# Substitutions in a minibinder against a CobW C-terminal domain-containing protein

The target is a CobW C-terminal domain-containing protein from Hyphomicrobiales, possibly a single domain of it. Its site comprises a β-sheet, with a hydrophobic patch bordered by basic residues, and a helix near the N-terminus.

Target sequence: MFVALTHFLEEAHDHEHDDHLTSFSLVERDPLDPEKFFPWLQMIIHAFGLDILRLKGIISFSGDDDRFVVQGVHMLLEGDHQRRWKDAEERVTRLVFIGRDLPKDVITDGFLKCRALSQASE

Starting 67-residue binder: RSLVEQFRERIEEEAEDDDDVLFQFIAFVQEEGLTRDEVYDIFYDVFDEKDPYAELILNLALSALDQ

Predicted structure:
């Protein structure tokens, strides 16, 4: 059994009467803009943090050759550069949510606006 | 099996710890559009079904199919 996995799974298990626990993944191959991504992520945590049991992701930022790792437990959010993208590695942003009654459509729509290429929205 | 092998290669390259294995599983299920049977195949190959949280892990992965 995974230790970190056990911890948040114990919380989820204790609320087994909550029929709204779900998970989903956001995937994007276009690089994201950190100036759009971090404010968006902060807004999501502020608005829905009580319902987010866990989030974790690897982000491909435009102009950055490092994988950027984000993870959150409840209202706590942390991120840091992990390692360089390998030459043969496809650079893909993946952000996974586990939580209760999360508004996937709202979260997805905001996530897509963080793309650097299609959001030349100055 | 091809999907099981693809997933094991993915977690070998991507997973930094055991926590990452679950998150990669959820992502893989959704990205590849797995069938319910394929989710079960990977679950029984990669995770320990005797684990106290095995059923919850499986249910989280299955919930990703509907997303």
């Amino acid at each position: 059994m995974f230790v970190a996995l056990t911890h948040f799974l114990e919380e989820a298990h204790d609320h087994e009467h909550d029929d709204h626990l779900t998970s989903f993944s956001l995937v994007e191959r276009d690089p994201l803009d950190p100036e759009k991504f971090f404010p968006w992520l902060q807004m999501i945590i502020h608005a829905f943090g009580l319902d987010i049991l866990r989030l974790k992701g690897i982000i491909s930022f435009s102009g950055d050759d490092d994988r950027f790792v984000v993870q959150g437990v409840h209202m706590l959010l942390e991120g840091d550069h992990q390692r360089r993208w390998k030459d043969a590695e496809e650079r893909v942003t993946r952000l996974v949510f586990i939580g209760r009654d999360l508004p996937k459509d709202v979260i997805t729509d905001g996530f897509l606006k963080c793309r650097a290429l299609s959001q030349a929205s100055e | 099996r091809s999907l099981v092998e693809q997933f094991r290669e993915r977690i070998e390259e991507e997973a930094e710890d055991d926590d990452d294995v679950l998150f990669q599983f959820i992502a893989f299920v959704q990205e590849e559009g797995l069938t319910r049977d394929e989710v079960y195949d990977i679950f029984y190959d990669v995770f320990d079904e005797k684990d106290p949280y095995a059923e919850l892990i499986l249910n989280l992965a299955l919930s990703a199919l509907d997303q």

Initially, binder Phe23, Ile26 and Leu60 cover the patch formed by target Val96 and Ile98, while acidic binder residues pair with target Arg54, Lys56, Arg67 and Arg94. All structures and outcomes here are computed, not measured. Each design modifies the parent sequence, meaning the best binder so far.

## Design 1: D18S+F23S

In binder helix 2, Asp18 contacts target Phe2, and Phe23 lies against target Arg54, Lys56, Val96 and Ile98. For target binding, the pair is predicted to be inferior to the parent sequence. Ser18 only grazes target Leu5, and Ser23 keeps just Lys56 and Val96. Lost aromatic coverage is a likely cause, although the substitutions are not separated.

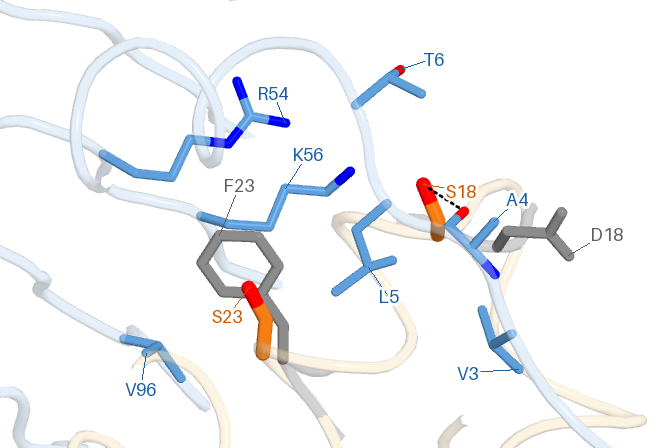
F23S and D18S near target Leu5, Arg54, Lys56 and Val96, with old side chains gray, new ones orange and target residues blue. The close-ups each come from a single predicted structure, whose polar contacts are dashed; the description keeps to bonds found in a majority of the models.

## Design 2: E31S+S63K

Binder Glu31 (helix 2) contacts target Val27 and pairs with Arg94; binder Ser63 (helix 4) touches target Thr22 and hydrogen-bonds to Ser23. In silico, the substitutions should lower affinity sharply. Ser31 scarcely reaches Arg94, and Lys63 rests on target Leu21 instead. The missing salt bridge and hydrogen bonds may both matter.

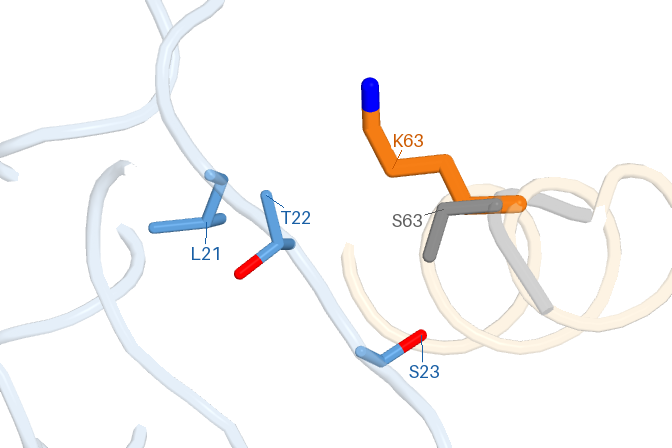
S63K beside target Leu21, Thr22 and Ser23.

## Design 3: I26N

Binder Ile26, in helix 2, sits against target Ser23, Val96 and Ile98. The mutant's predicted classification is strongly affinity-reducing. No reliable pose emerges, probably because a polar amide is costly to bury against the hydrophobic patch.

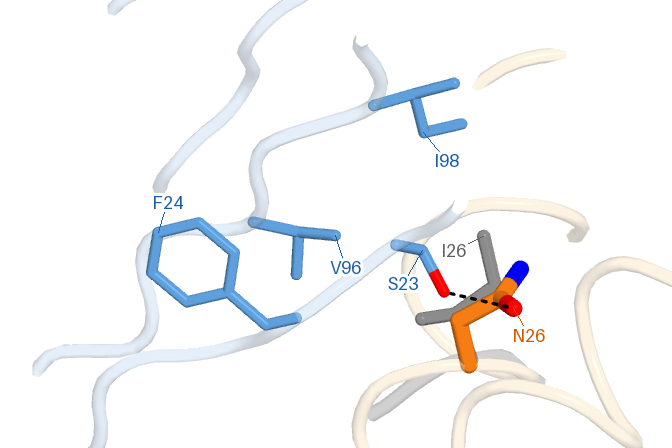
I26N with target Ser23, Phe24, Val96 and Ile98.

## Design 4: Q30N+L65I

Binder Gln30 (helix 2) hydrogen-bonds to the backbone of target Ser25, whereas Leu65 (helix 4) has no persistent target contact. The modelled binder is about as sticky toward the target as before. Asn30 also hydrogen-bonds to Ser25, suggesting that a shorter amide suffices.

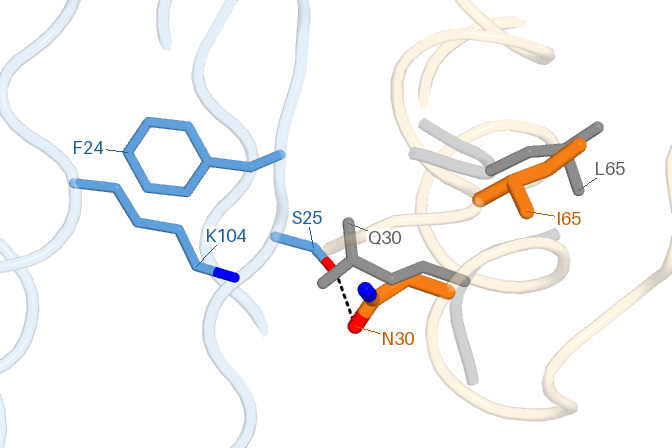
Q30N and L65I with target Phe24, Ser25 and Lys104.

## Design 5: L60Y

Binder Leu60, in helix 4, contacts target Ile98 and makes a backbone hydrogen bond to Ser23. Predicted binding is roughly on par with the parent sequence. Tyr60 loses that bond but touches target Leu9, Leu21 and Ile98, so broader hydrophobic packing may compensate.

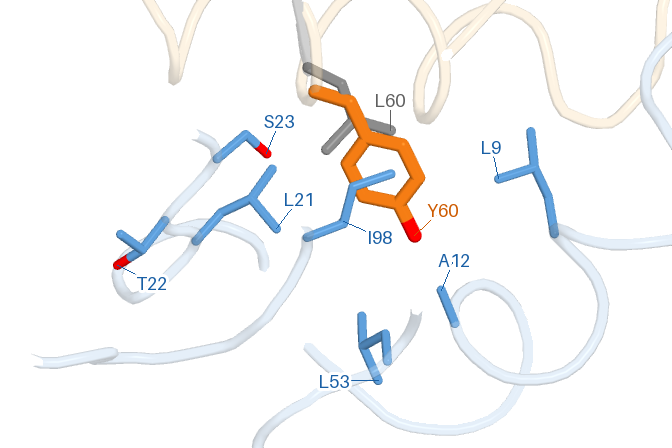
L60Y among target Leu9, Leu21, Ser23 and Ile98.

## Design 6: D51W+L60D

Binder Asp51 occupies a loop without lasting target contact, while Leu60 meets target Ser23 and Ile98. Computed affinity falls steeply, and the binder cannot be placed with confidence. A carboxylate beside Ile98 is a plausible cause, though Trp51 may contribute.

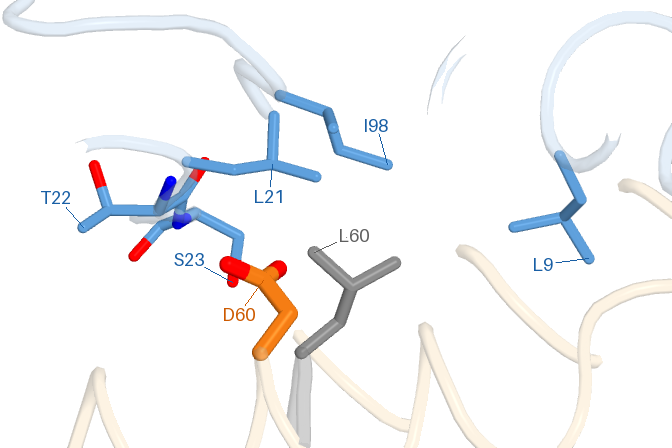
L60D laid onto the parent pose, near target Leu9, Leu21, Ser23 and Ile98.

## Design 7: D19E+Q30K

In helix 2, binder Asp19 forms salt bridges with target Arg54 and Lys56, and Gln30 bonds to target Ser25. The prediction classes this mutant as approximately affinity-neutral. Glu19 keeps both bridges and reaches target Phe8, while Lys30 contacts target Ser25 and Val27 without the hydrogen bond. Added packing may offset the polar losses, which include the bond from binder Glu16 to target Gln82.

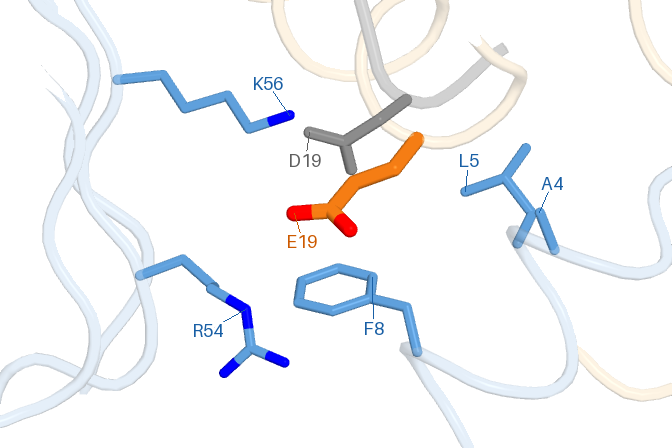
D19E near target Phe8, Arg54 and Lys56.

## Design 8: E14R+A64L

Binder Glu14 (helix 1) pairs with target Arg67 near Glu89, and binder Ala64 (helix 4) brushes target Ser23. The substitutions are expected to render the binder much less sticky. No dependable pose results. Arg14 could repel Arg67, Leu64 could crowd the target strand, or both.

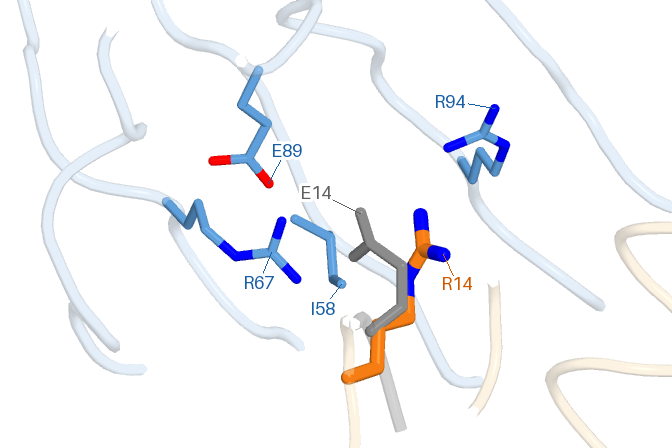
E14R laid onto the parent pose, with target Ile58, Arg67, Glu89 and Arg94.

## Design 9: E16Y+L56V

Binder loop residue Glu16 hydrogen-bonds to target Gln82, and Leu56 (helix 4) rests against target Leu9. In predicted binding, the variant is comparable to the parent sequence. Tyr16 and Val56 only skim those partners, suggesting that neither original contact is essential.

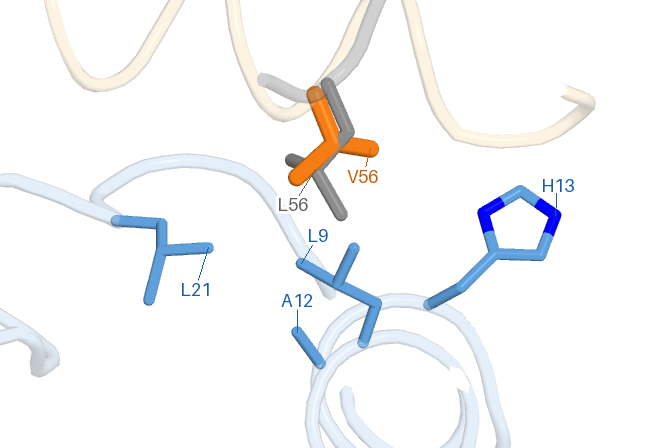
L56V beside target Leu9, Ala12, His13 and Leu21.

## Design 10: E14D+L22M

Binder Glu14 forms a salt bridge with target Arg67, and Leu22 (helix 2) contacts target Phe8. In silico, the pair should raise affinity, and it is carried into the parent sequence. Asp14 pairs with both target Arg67 and Arg83, Met22 lightly touches target Ile98, and binder Leu60 gains packing against target Thr22 and Ser23. The shorter acid may fit the arginines better, but neither substitution is tested alone.

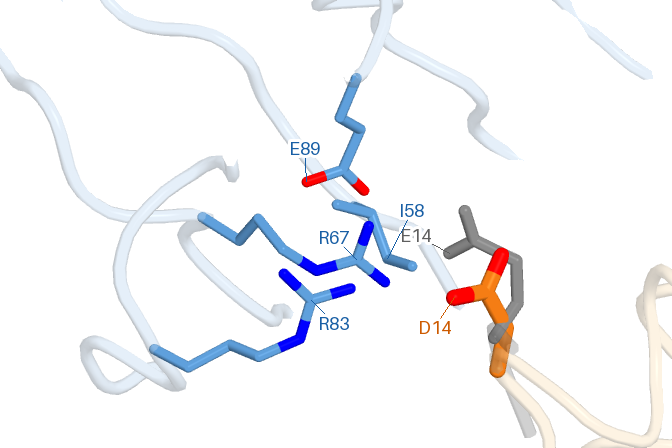
E14D with target Ile58, Arg67, Arg83 and Glu89.

## Design 11: F23P+E31F

Binder Phe23 now covers target Arg54, Leu55, Lys56, Val96 and Ile98, and Glu31 pairs with target Arg94. The computed classification is strongly affinity-reducing, with no trustworthy pose. Proline removes the ring and probably distorts helix 2, while Phe31 cannot form a salt bridge.

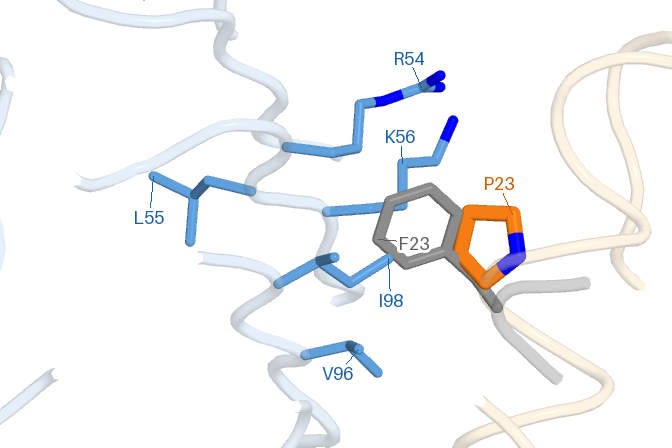
F23P with target Arg54, Leu55, Lys56, Val96 and Ile98.

## Design 12: L60H

In the current parent sequence, binder Leu60 nestles among target Leu21, Thr22, Ser23 and Ile98. Histidine is predicted to make a far inferior binder, and its placement is uncertain. Because the larger tyrosine is tolerated in the starting binder, polarity is a likelier problem than size.

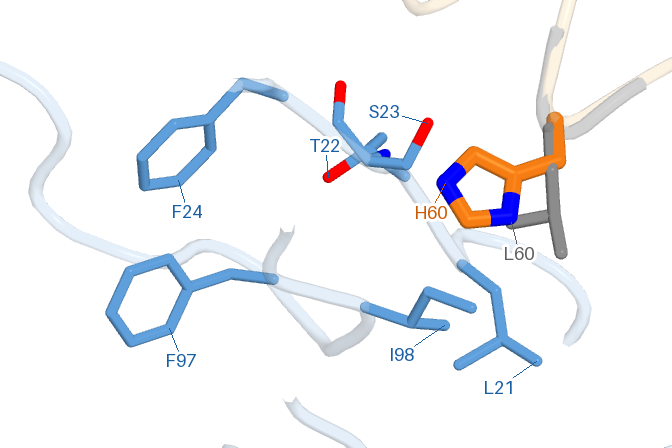
L60H laid onto the parent pose, among target Leu21, Thr22, Ser23 and Ile98.

## Design 13: E16G

Binder Glu16, in the loop between helices 1 and 2, hydrogen-bonds to target Gln82. By computation, glycine should lower affinity. Gly16 makes no stable contact, and binder Phe23 loses target Leu55. Designs 7 and 9 give up the Gln82 bond without evident cost, so added loop flexibility is a more plausible explanation.

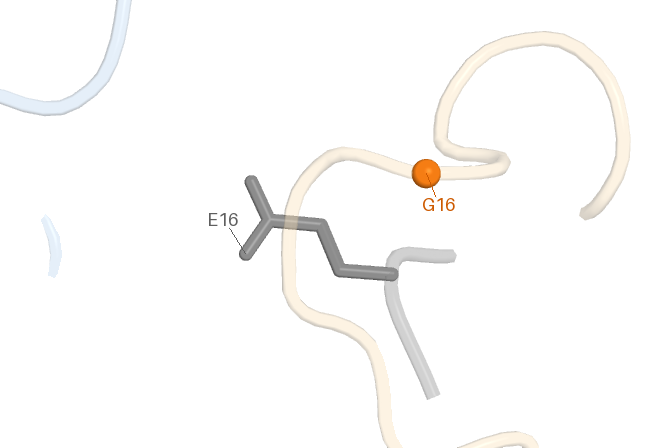
E16G, with the old binder laid onto the new pose and no target residue close enough to draw.

## Design 14: Q24L

Binder Gln24 lies in helix 2 and has no sustained target contact. The substitution renders the modelled binder stickier and joins the parent sequence. Leu24 also stays clear of the target. Elsewhere, binder Asp14 gains target Ile58 but loses Arg83, binder Asp17 regains a salt bridge to target Lys56, and binder Gln30 meets target Phe24. The effect appears indirect, perhaps because leucine stabilizes the helix or its packing within the binder.

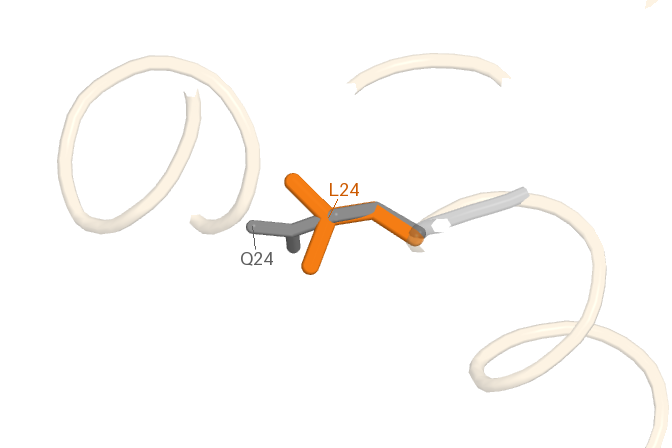
Q24L, with no target residue close enough to draw.

## Design 15: N59R+A64Q

In binder helix 4, Asn59 has no regular target partner, and Ala64 grazes target Ser23. The mutant is predicted to be affinity-reducing. Arg59 reaches target Asp18 and Gln64 presses on Ser23, while binder Gln67 loses target Phe24 and Lys104. Bulk at position 64 may displace the binder's C-terminus.

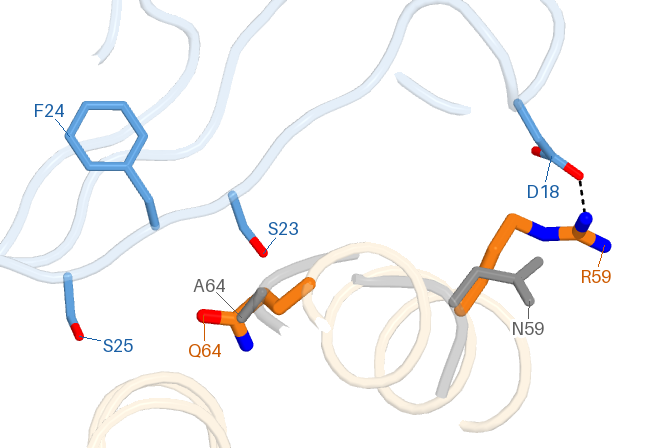
A64Q and N59R with target Asp18, Ser23, Phe24 and Ser25.

## Design 16: F7L+D19E

Binder Phe7 (helix 1) lacks a stable target contact; Asp19 touches target Ala4 and pairs with Arg54 and Lys56. Predicted binding is inferior to that of the parent sequence. Glu19 contacts target Leu5 and Phe8 and keeps Arg54, but both it and binder Asp17 lose Lys56. Since D19E is tolerated in design 7, altered internal packing from F7L, or the different background, may be responsible.

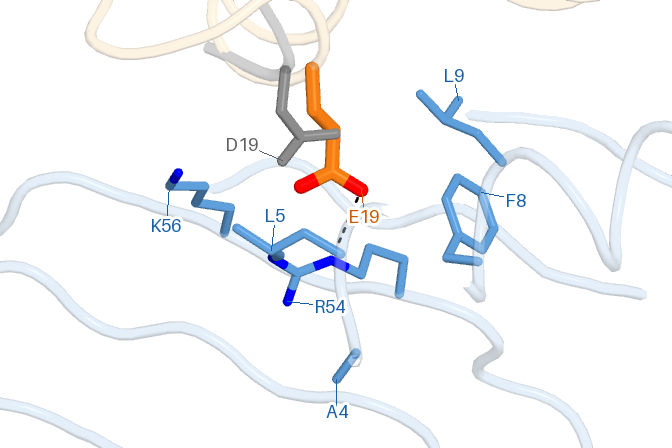
D19E among target Leu5, Phe8, Arg54 and Lys56.

## Design 17: A64Q

Binder Ala64, in marginal contact with target Ser23, is now substituted alone. In silico, affinity should drop greatly. Gln64 lies against target Phe24, and binder Gln67 again loses Phe24 and Lys104. This supports a need for a small residue at position 64 and suggests that Arg59 softens the loss in design 15.

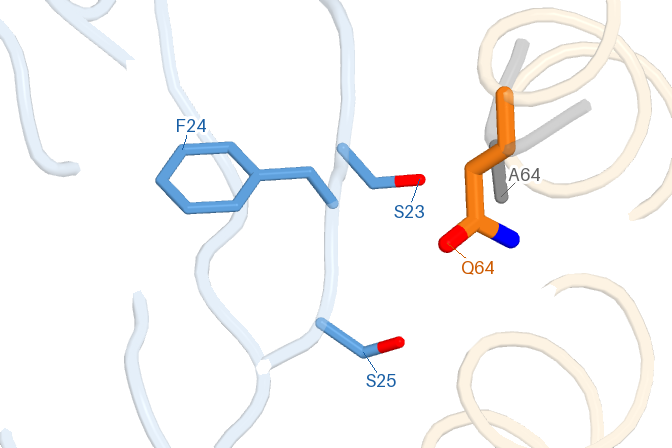
A64Q beside target Ser23, Phe24 and Ser25.

## Design 18: Q30H+N59R

Binder Gln30 contacts target Phe24 and bonds to the Ser25 backbone, while Asn59 has no consistent partner. The computed classification is essentially affinity-neutral. His30 hydrogen-bonds to Ser25, and Arg59 touches target Asp19. Binder Gln67 trades target Lys104 for hydrogen bonds to Ser25, possibly an even exchange.

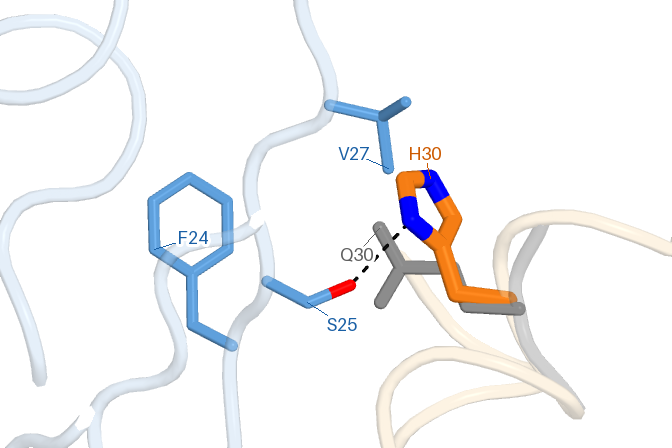
Q30H near target Phe24, Ser25 and Val27.

## Design 19: E49P

Binder Glu49 sits in a loop with no lasting target contact. Proline is predicted to leave the binder about equally sticky. Pro49 meets target Phe2, while binder Gln30 loses target Phe24 and binder Gln67 loses its hydrogen bond to target Lys104. These small changes may cancel.

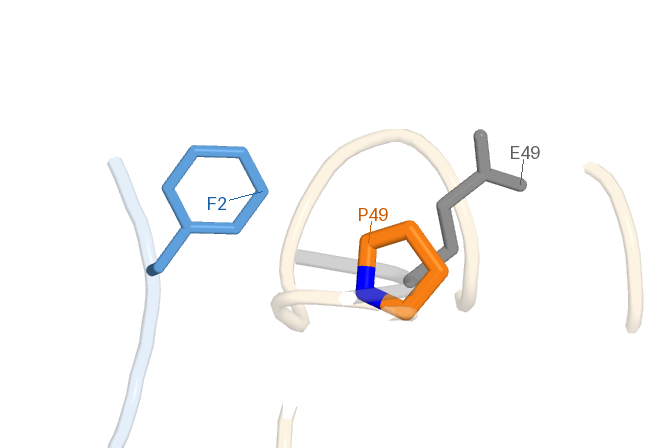
E49P beside target Phe2.

## The resulting binder: E14D+L22M+Q24L

The best design overall carries the substitutions from designs 10 and 14. It is predicted to bind far better than the starting binder, and its interface is modelled with confidence.

Final sequence: RSLVEQFRERIEEDAEDDDDVMFLFIAFVQEEGLTRDEVYDIFYDVFDEKDPYAELILNLALSALDQ

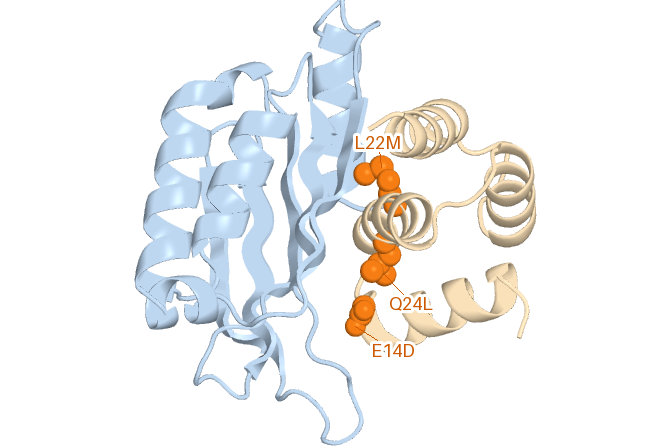
The whole final complex, with the target pale blue, the binder pale orange and the side chains changed by E14D+L22M+Q24L as orange spheres.

The predictions favor a hydrophobic center, with binder Phe23, Ile26 and Leu60 covering the patch at target Val96 and Ile98. Around it they favor acids facing the basic rim: binder Asp14 at target Arg67, Asp17 and Asp20 at Lys56, Asp19 at Arg54 and Lys56, and Glu31 at Arg29 and Arg94. Small binder residues, the hydrogen-bonding Ser63 and Ala64, appear to suit the strand around target Ser23. Leucine is favored at binder position 24 despite making no direct contact, and Met22 is favored in combination with Asp14. Position 30 accepts several polar side chains in paired substitutions.

The predictions disfavor asparagine at binder position 26, histidine at 60, glutamine at 64 and glycine at 16. Less certainly, because the evidence comes from pairs, they also argue against removing the Phe23 ring, giving up the acids at 14 or 31, and placing charge at 60 or 63.